Shaping a minibinder against a bacterial rhodanese-like protein

The target is a bacterial rhodanese-like domain-containing protein. Its binding site spans an exposed strand near the amino terminus, neighbouring helices, and loops bearing arginines.

Target sequence: MNFVKNLTLSQVNSMIETLIQEMNLDQVYQAFQTPPENTVFLDIRRPEEWAEGVIPGAETIRLNNLNQVLEKLDKSKTYIVICRSGFRSEIACQEMAEAGFKNLFNFADGMLAWYEKGYPTAQVNT

Starting binder, 81 residues: MIYENKKYMVELISSYYEFDEDGKYATLYFYLSLYDKNDPNDREEFLVEVDKPYDPYDPDYVEDIFIYLAKRLIKAKAREQ

Predicted complex (target, then binder):
Amino acid sequence: MNFVKNLTLSQVNSMIETLIQEMNLDQVYQAFQTPPENTVFLDIRRPEEWAEGVIPGAETIRLNNLNQVLEKLDKSKTYIVICRSGFRSEIACQEMAEAGFKNLFNFADGMLAWYEKGYPTAQVNT
Amino acid sequence: MIYENKKYMVELISSYYEFDEDGKYATLYFYLSLYDKNDPNDREEFLVEVDKPYDPYDPDYVEDIFIYLAKRLIKAKAREQ
Repeated sequence: MNFVKNLTLSQVNSMIETLIQEMNLDQVYQAFQTPPENTVFLDIRRPEEWAEGVIPGAETIRLNNLNQVLEKLDKSKTYIVICRSGFRSEIACQEMAEAGFKNLFNFADGMLAWYEKGYPTAQVNT
Repeated sequence: MIYENKKYMVELISSYYEFDEDGKYATLYFYLSLYDKNDPNDREEFLVEVDKPYDPYDPDYVEDIFIYLAKRLIKAKAREQ
């Protein structure tokens, strides 16, 4: 007889220790205004989401393609990983951490918060 | 929807929304099955509650959330040995 285990997202998140730090909107905006050395803003959303605008200067690599290009990324850099609500970007951070990336920040508030605040955006070149 | 590695299988049995009274937040439920492929009759089942702002512009991230949940459940299971 199988029993259904009731979990929250917070409980699932805590099952595995990670080296991932979180940044809120104010912290990400401060980093945007005064970018730390060797820091990359990495937008992992889908291409149709980039059309609404990305953080200016952000690198764009959709989540489904990330594993294919991890070896090409500079693991010594700091990555601020971005999605719409912070959830997919946490997935991306976990993938990158398992691949040996050491300086990972998840934008916990996501582009939803960025858009709501009216902060600057740029269009993605194709 | 299925996520697997060499040893474990995770199946998305169903997912659905439940909205709060304001319509501003939705609870998304994922009903998942996890089992060792060598013992497919011994399945663990999970109902995972995901609170998040409702977002009509991102209807496809159910797959992204499922993959995330599946990976963590597999890793947690593997650590139990």

The binder's fourth strand pairs with the target strand, a loop follows, and its helix lies against the target helices. All structures and effects on binding here are computed estimates, not measurements. Each mutant is built on the best design so far and compared with it, and residues are the binder's unless assigned to the target.

Are L47I, L69Q and R79Q together expected to increase affinity?

Result: No, a decrease is expected. Originally, Leu47 pairs with the target strand, while helix residues Leu69 and Arg79 touch target Val12 and Met15, respectively. The mutant cannot be placed reliably, so a penalty for polar glutamine beside valine is only a guess.

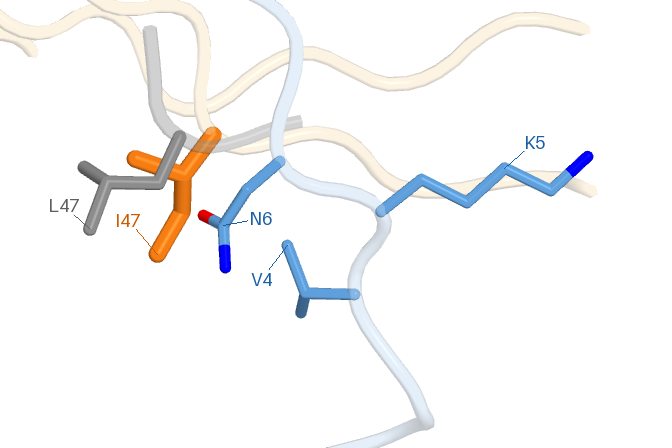
L47I near target Val4, Lys5 and Asn6, with the old side chain gray, the new one orange and target residues blue. In every panel, a dashed line is a polar contact in that particular model; the discussion ignores those that don't recur across predictions.

Should the mutant with E45R and E49T bind worse?

Result: No, it should bind about the same. Both strand positions keep their backbone hydrogen bonds to the target, which may explain why the side chains can change.

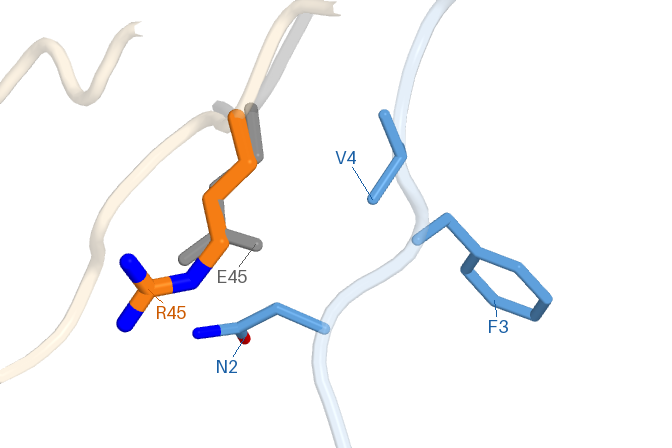
E45R beside target Asn2, Phe3 and Val4.

Were the binder to carry F46L and L73Y, how would it fare?

Result: Likely worse. Phe46 on the strand rests against target Lys5 and Leu7, and Leu73 on the helix against target Met15. Either fit might suffer, but no dependable structure emerges to show how.

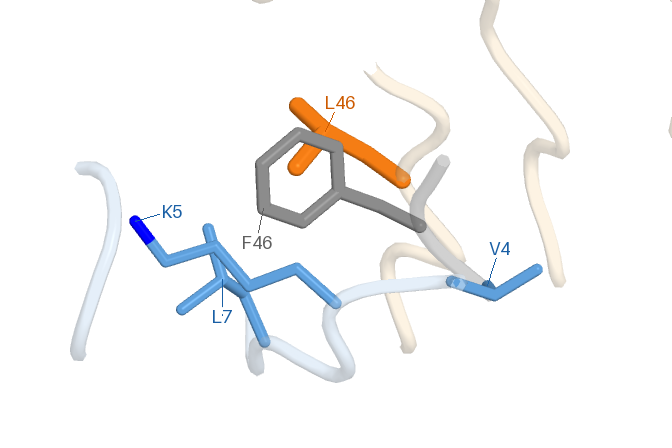
F46L beside target Val4, Lys5 and Leu7.

What would E44W, E49S, D55P and D64E do to target engagement?

Result: Weaker engagement is predicted. Position 49 pairs through its backbone, whereas Glu44, Asp55 and Asp64 form salt bridges to target Lys5, Arg84 and Arg46, respectively. Disturbing these charge pairs may hurt, though the mutant's placement is uncertain.

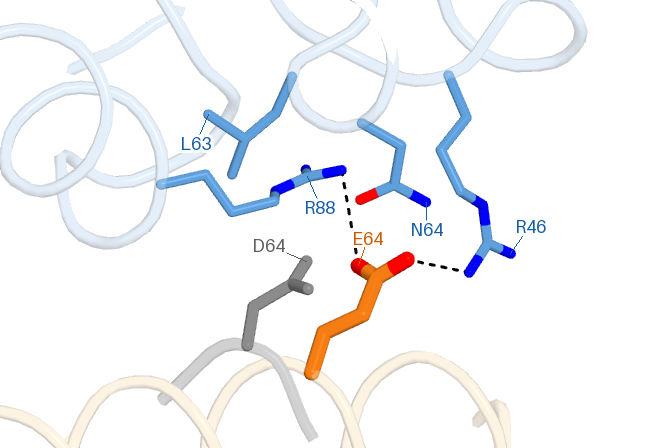
D64E among target Arg46, Leu63, Asn64 and Arg88.

Is binding gained or reduced with Y31L, E45D, E49A and R72M?

Result: Neither; predicted binding is unchanged. Strand pairing survives at 45 and 49, though Leu31 only grazes target Val4, where tyrosine rested. Met72 gives up arginine's hydrogen bonds but still covers target Val12 and Ile16, and new contacts from Asp51 may compensate.

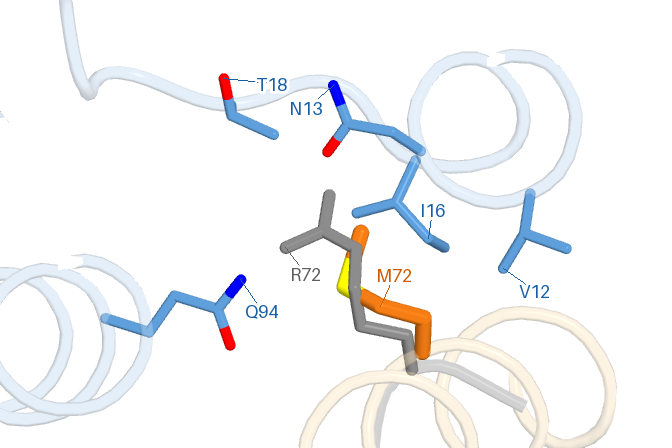
R72M near target Val12, Asn13, Ile16 and Gln94.

Is D64Y expected to raise affinity?

Result: Yes, an increase is expected, and the mutation is carried forward. This helix position trades a salt bridge with target Arg46 for broader packing, reaching beyond target Leu63 to Ile91 and Glu95. The ring probably suits this partly hydrophobic patch better than a short acid does.

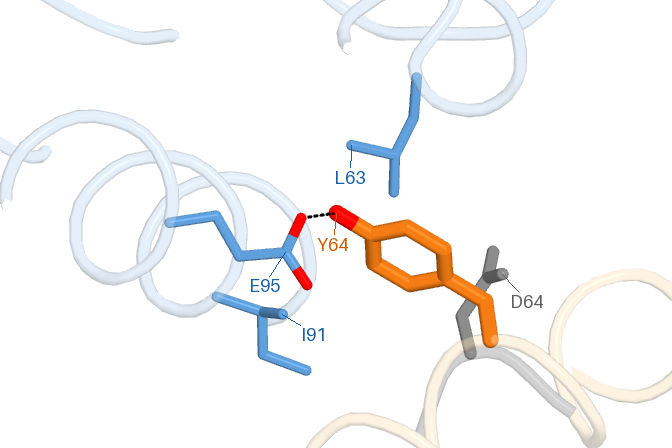
D64Y with target Leu63, Ile91 and Glu95, the old binder overlaid on the new pose.

Should adding E45M, E49Y and Y68L weaken binding?

Result: Yes, it is predicted to. The strand stays paired at 45 and 49. On the helix, Tyr68 hydrogen-bonds to target Asn13 and touches target Ile91 and Gln94, but leucine keeps only the isoleucine contact, suggesting that a polar ring is useful here.

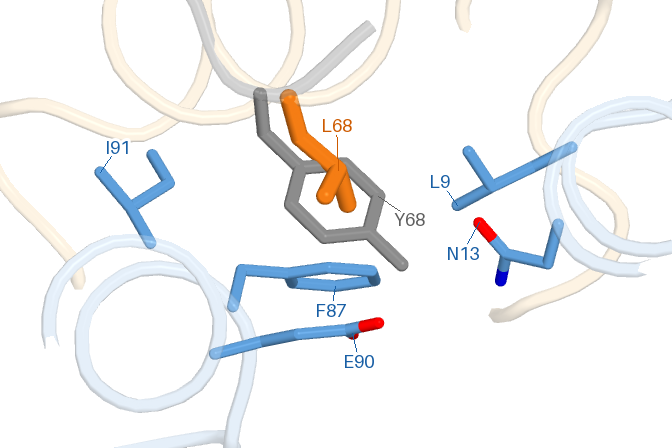
Y68L near target Asn13 and Ile91, the old binder overlaid on the new pose.

How would the binder fare with E49T, R72V and R79M?

Result: Likely worse. Thr49 preserves strand pairing. Val72 still meets target Val12 and Ile16 but loses arginine's salt bridge to target Glu98, while Met79 loses the hydrogen bond to target Met15's backbone. Either helix change could be responsible.

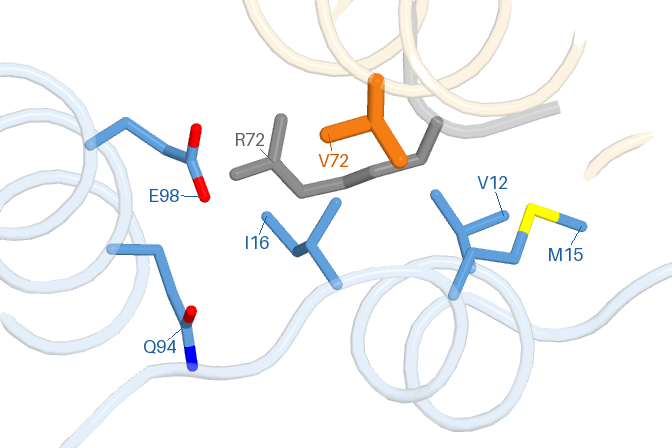
R72V near target Val12, Ile16 and Glu98.

What follows for engagement from E49T, P56D and Y68H?

Result: Stronger engagement is predicted, and all three are kept. Thr49 pairs as before. In the loop, Pro56 only brushed target Arg84, whereas aspartate forms salt bridges with target Arg46 and Arg88, despite nearby target Glu49. His68 retains the hydrogen bond to target Asn13 and adds another to target Glu95. Loop and helix may both contribute.

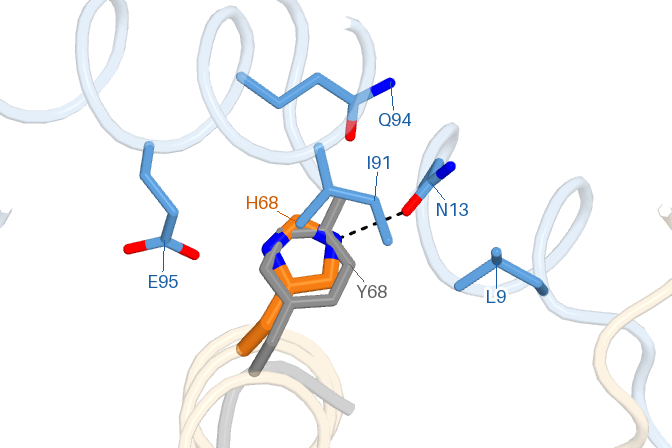
Y68H among target Asn13, Ile91, Gln94 and Glu95.

Does R43F strengthen or reduce binding?

Result: Neither, by prediction. Arginine at this loop position has no lasting target contact, and phenylalanine merely skims target Asn2, so the position seems peripheral.

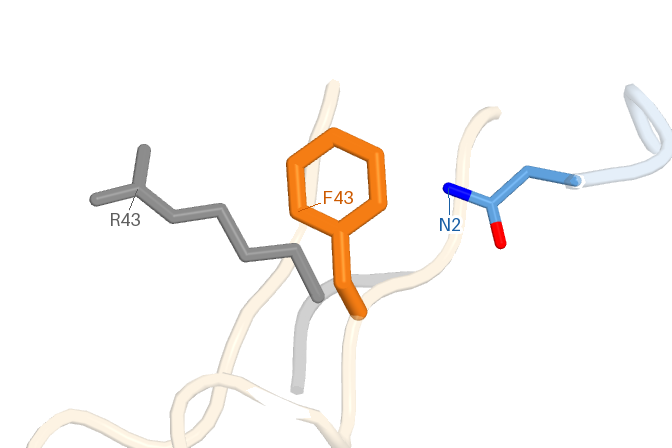
R43F beside target Asn2.

Are Y31D, R43P and K71E expected to improve affinity?

Result: No, a decrease is expected. Pro43 hardly reaches the target, and Asp31 loses tyrosine's packing against target Val4. Lys71's salt bridges to target Glu95 and Glu98 disappear, and glutamate is plausibly unwelcome beside that acidic pair.

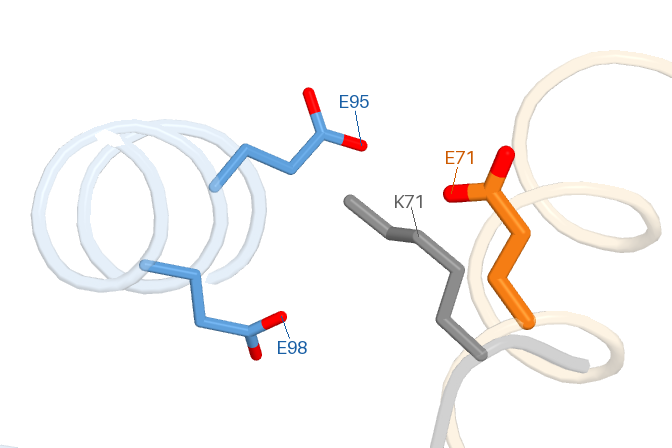
K71E near target Glu95 and Glu98.

Should a mutant with Y54F, Y64R and K75H bind worse?

Result: Yes, far worse in the prediction. Phe54 gains contact with target Phe87, and His75 stays against target Ile16. Arg64 makes a salt bridge to target Glu95 but abandons tyrosine's contacts with target Asn67 and Ile91. Losing the ring is a reasonable suspect, though it is not tested alone.

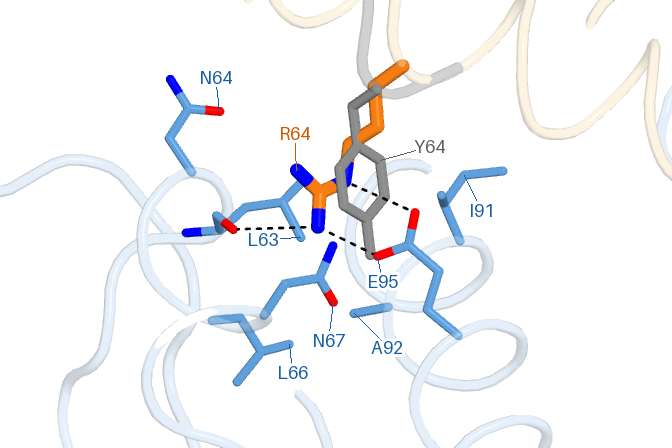
Y64R among target Leu63, Asn67, Ile91 and Glu95.

Were the binder to carry D55R, Y61H, L69F and K71Y, how would it do?

Result: Likely far worse. Arg55 forfeits aspartate's bonds to target Ser85 and Arg88, and Tyr71 forfeits the salt bridges to target Glu95 and Glu98. His61 still bonds to target Arg88 but leaves target Leu63, while Phe69 adds contact with target Leu9. The lost charge pairing may outweigh any new packing.

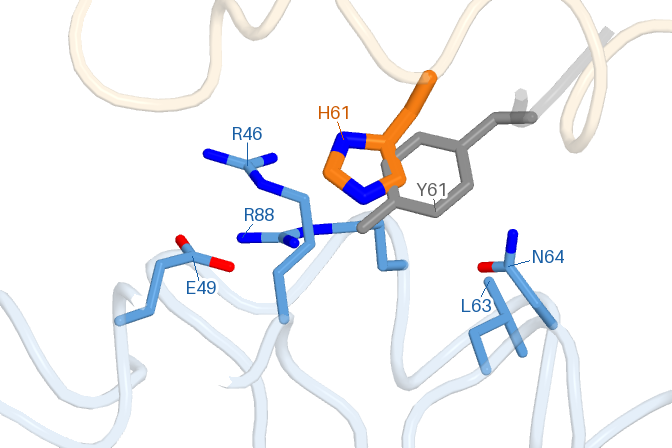
Y61H near target Arg46, Leu63, Asn64 and Arg88.

What would F46W, L47T and Y54F mean for engagement?

Result: It is predicted to weaken. Trp46 and Thr47 preserve the packing and backbone bonds, respectively, with target Lys5 and Leu7, and position 54 has no stable contact before or after. The contacts do not explain this decline.

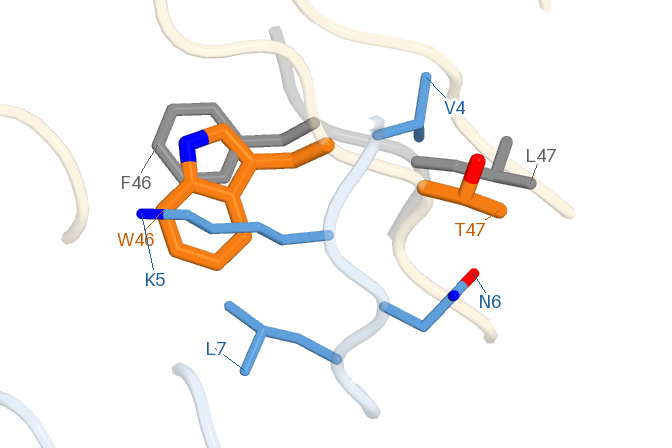
L47T and F46W along target Val4, Lys5, Asn6 and Leu7.

Is binding gained or reduced with R72P?

Result: Predicted binding is greatly reduced. Proline still touches target Val12 and Ile16, but arginine's salt bridges to target Glu95 and Glu98 vanish. Lacking a backbone amide hydrogen, proline probably also distorts the helix, consistent with contacts lost at Tyr64 and His68.

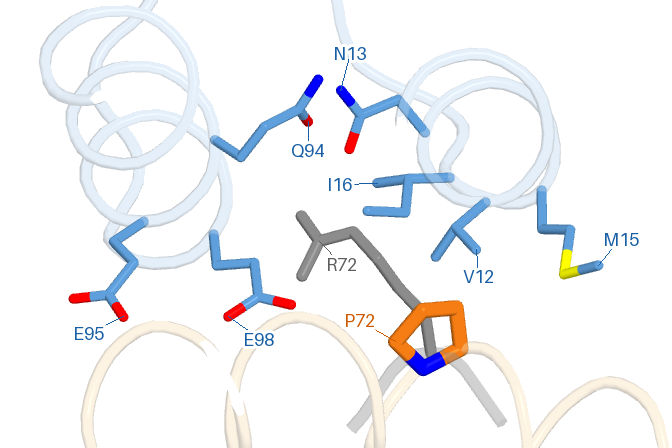
R72P near target Val12, Ile16, Glu95 and Glu98.

Is Y61K expected to increase affinity?

Result: No, a decrease is expected. Early in the helix, Tyr61 lies against target Leu63, Asn64 and Arg88. Lysine finds no lasting partner, and Tyr64 loses contacts too. A positive charge may be poorly suited to this arginine-rich part of the target.

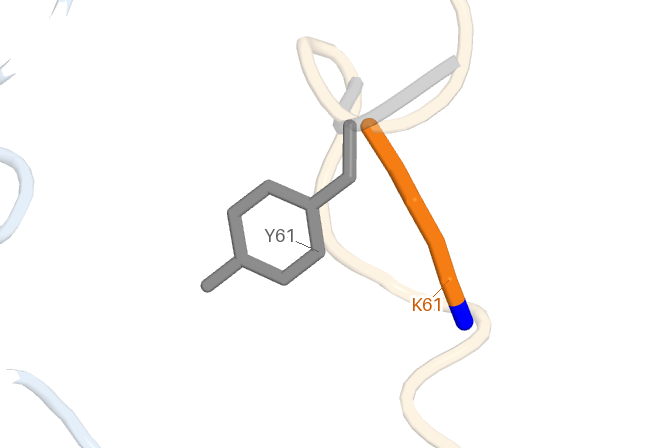
Y61K, the old binder overlaid on the new pose, with no target residue near enough to draw.

Should D60E with R72K make binding worse?

Result: No, better binding is predicted, and both are carried forward. Asp60 bonded to target Asn64 through its backbone; the longer glutamate also lies against that residue and forms a salt bridge with target Arg62. Lys72 keeps the bridge to target Glu98, loses that to target Glu95, and adds hydrogen bonds to target Asn13's backbone and target Gln94. Either mutation could supply the gain.

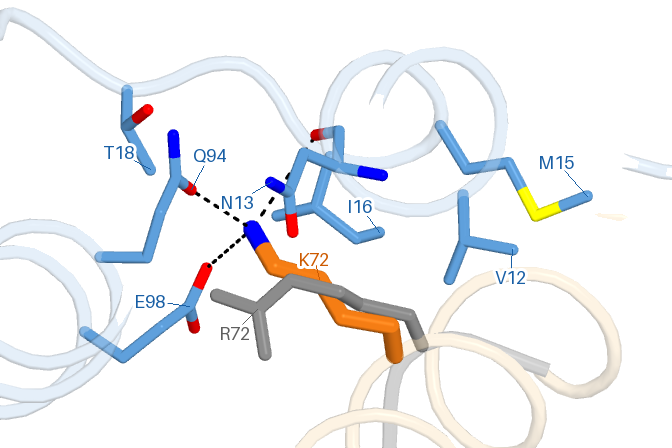
R72K among target Val12, Asn13, Ile16, Gln94 and Glu98.

How would the best design so far fare with E45R alone?

Result: Likely on par. Like glutamate, arginine touches target Val4 and pairs with target Lys5's backbone, so charge seems to matter little here.

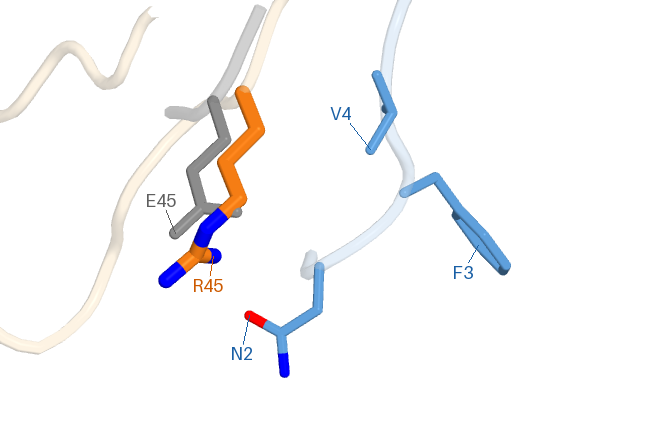
E45R alongside target Asn2, Phe3 and Val4.

What would A26V, Y61M, I65L and K71R do to engagement?

Result: Stronger engagement is predicted, and all four are kept. Position 26, on the third strand, stays off the interface. Leu65 still covers target Phe87 and Ile91, Arg71 retains the salt bridge to target Glu95, and Met61 gives up tyrosine's contacts. Elsewhere, Pro53 now meets target Phe87 and Asp56 bonds to target Ser85. That adjustment may help, but the mutated residues' own contacts do not explain the gain.

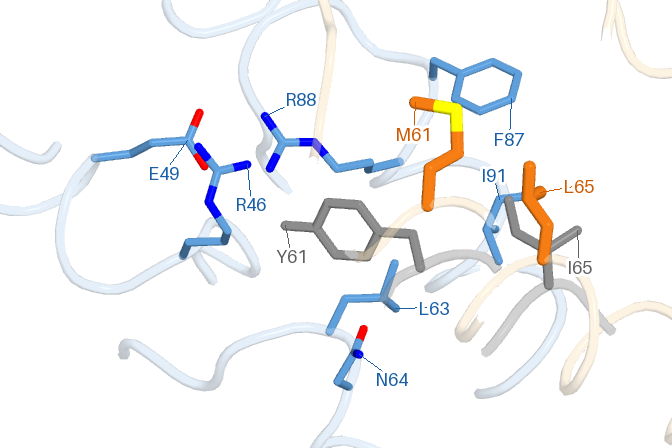
Y61M and I65L near target Arg46, Leu63, Phe87, Arg88 and Ile91.

This mutant is the best overall and is predicted to bind far better than the start, with a confidently modelled interface. It carries A26V, E49T, P56D, D60E, Y61M, D64Y, I65L, Y68H, K71R and R72K.

Final sequence: MIYENKKYMVELISSYYEFDEDGKYVTLYFYLSLYDKNDPNDREEFLVTVDKPYDDYDPEMVEYLFIHLARKLIKAKAREQ

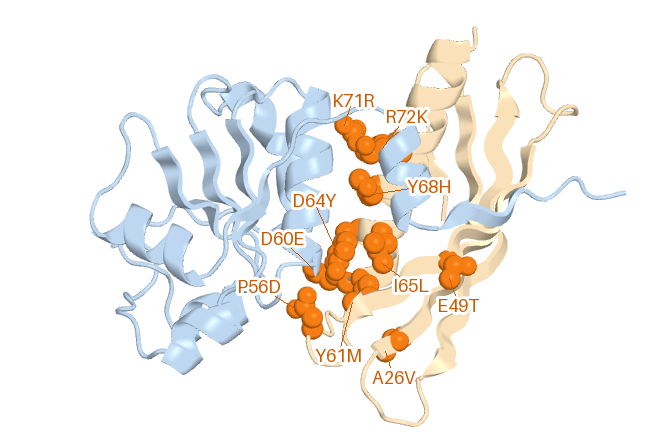
The final complex, with the target pale blue, the binder pale orange and side chains that differ from the start as orange spheres.

So what does this target want? The predictions favor a strand whose backbone at 45, 47 and 49 pairs with target Lys5, Leu7 and Leu9. Side chains can vary at 45 and 49, while Phe46 and Leu47 seem safer retained. They also favor acidic loop residues at 56, 58 and 60, facing the patch formed by target Arg46, Arg62 and Arg88.

Along the helix, they favor tyrosine at 64 against target Leu63, the only gain traced to a single mutation. Around it, the preferred design has hydrophobic side chains at 65, 69 and 73, a hydrogen-bonding ring at 68, and long positive side chains at 71 and 72 toward target Glu95 and Glu98. The predictions argue directly against proline at 72 and lysine at 61. Less certainly, because the evidence comes from combined mutations, they discourage removing the acid at 55, the rings at 64 and 68, or the positive charge at 71.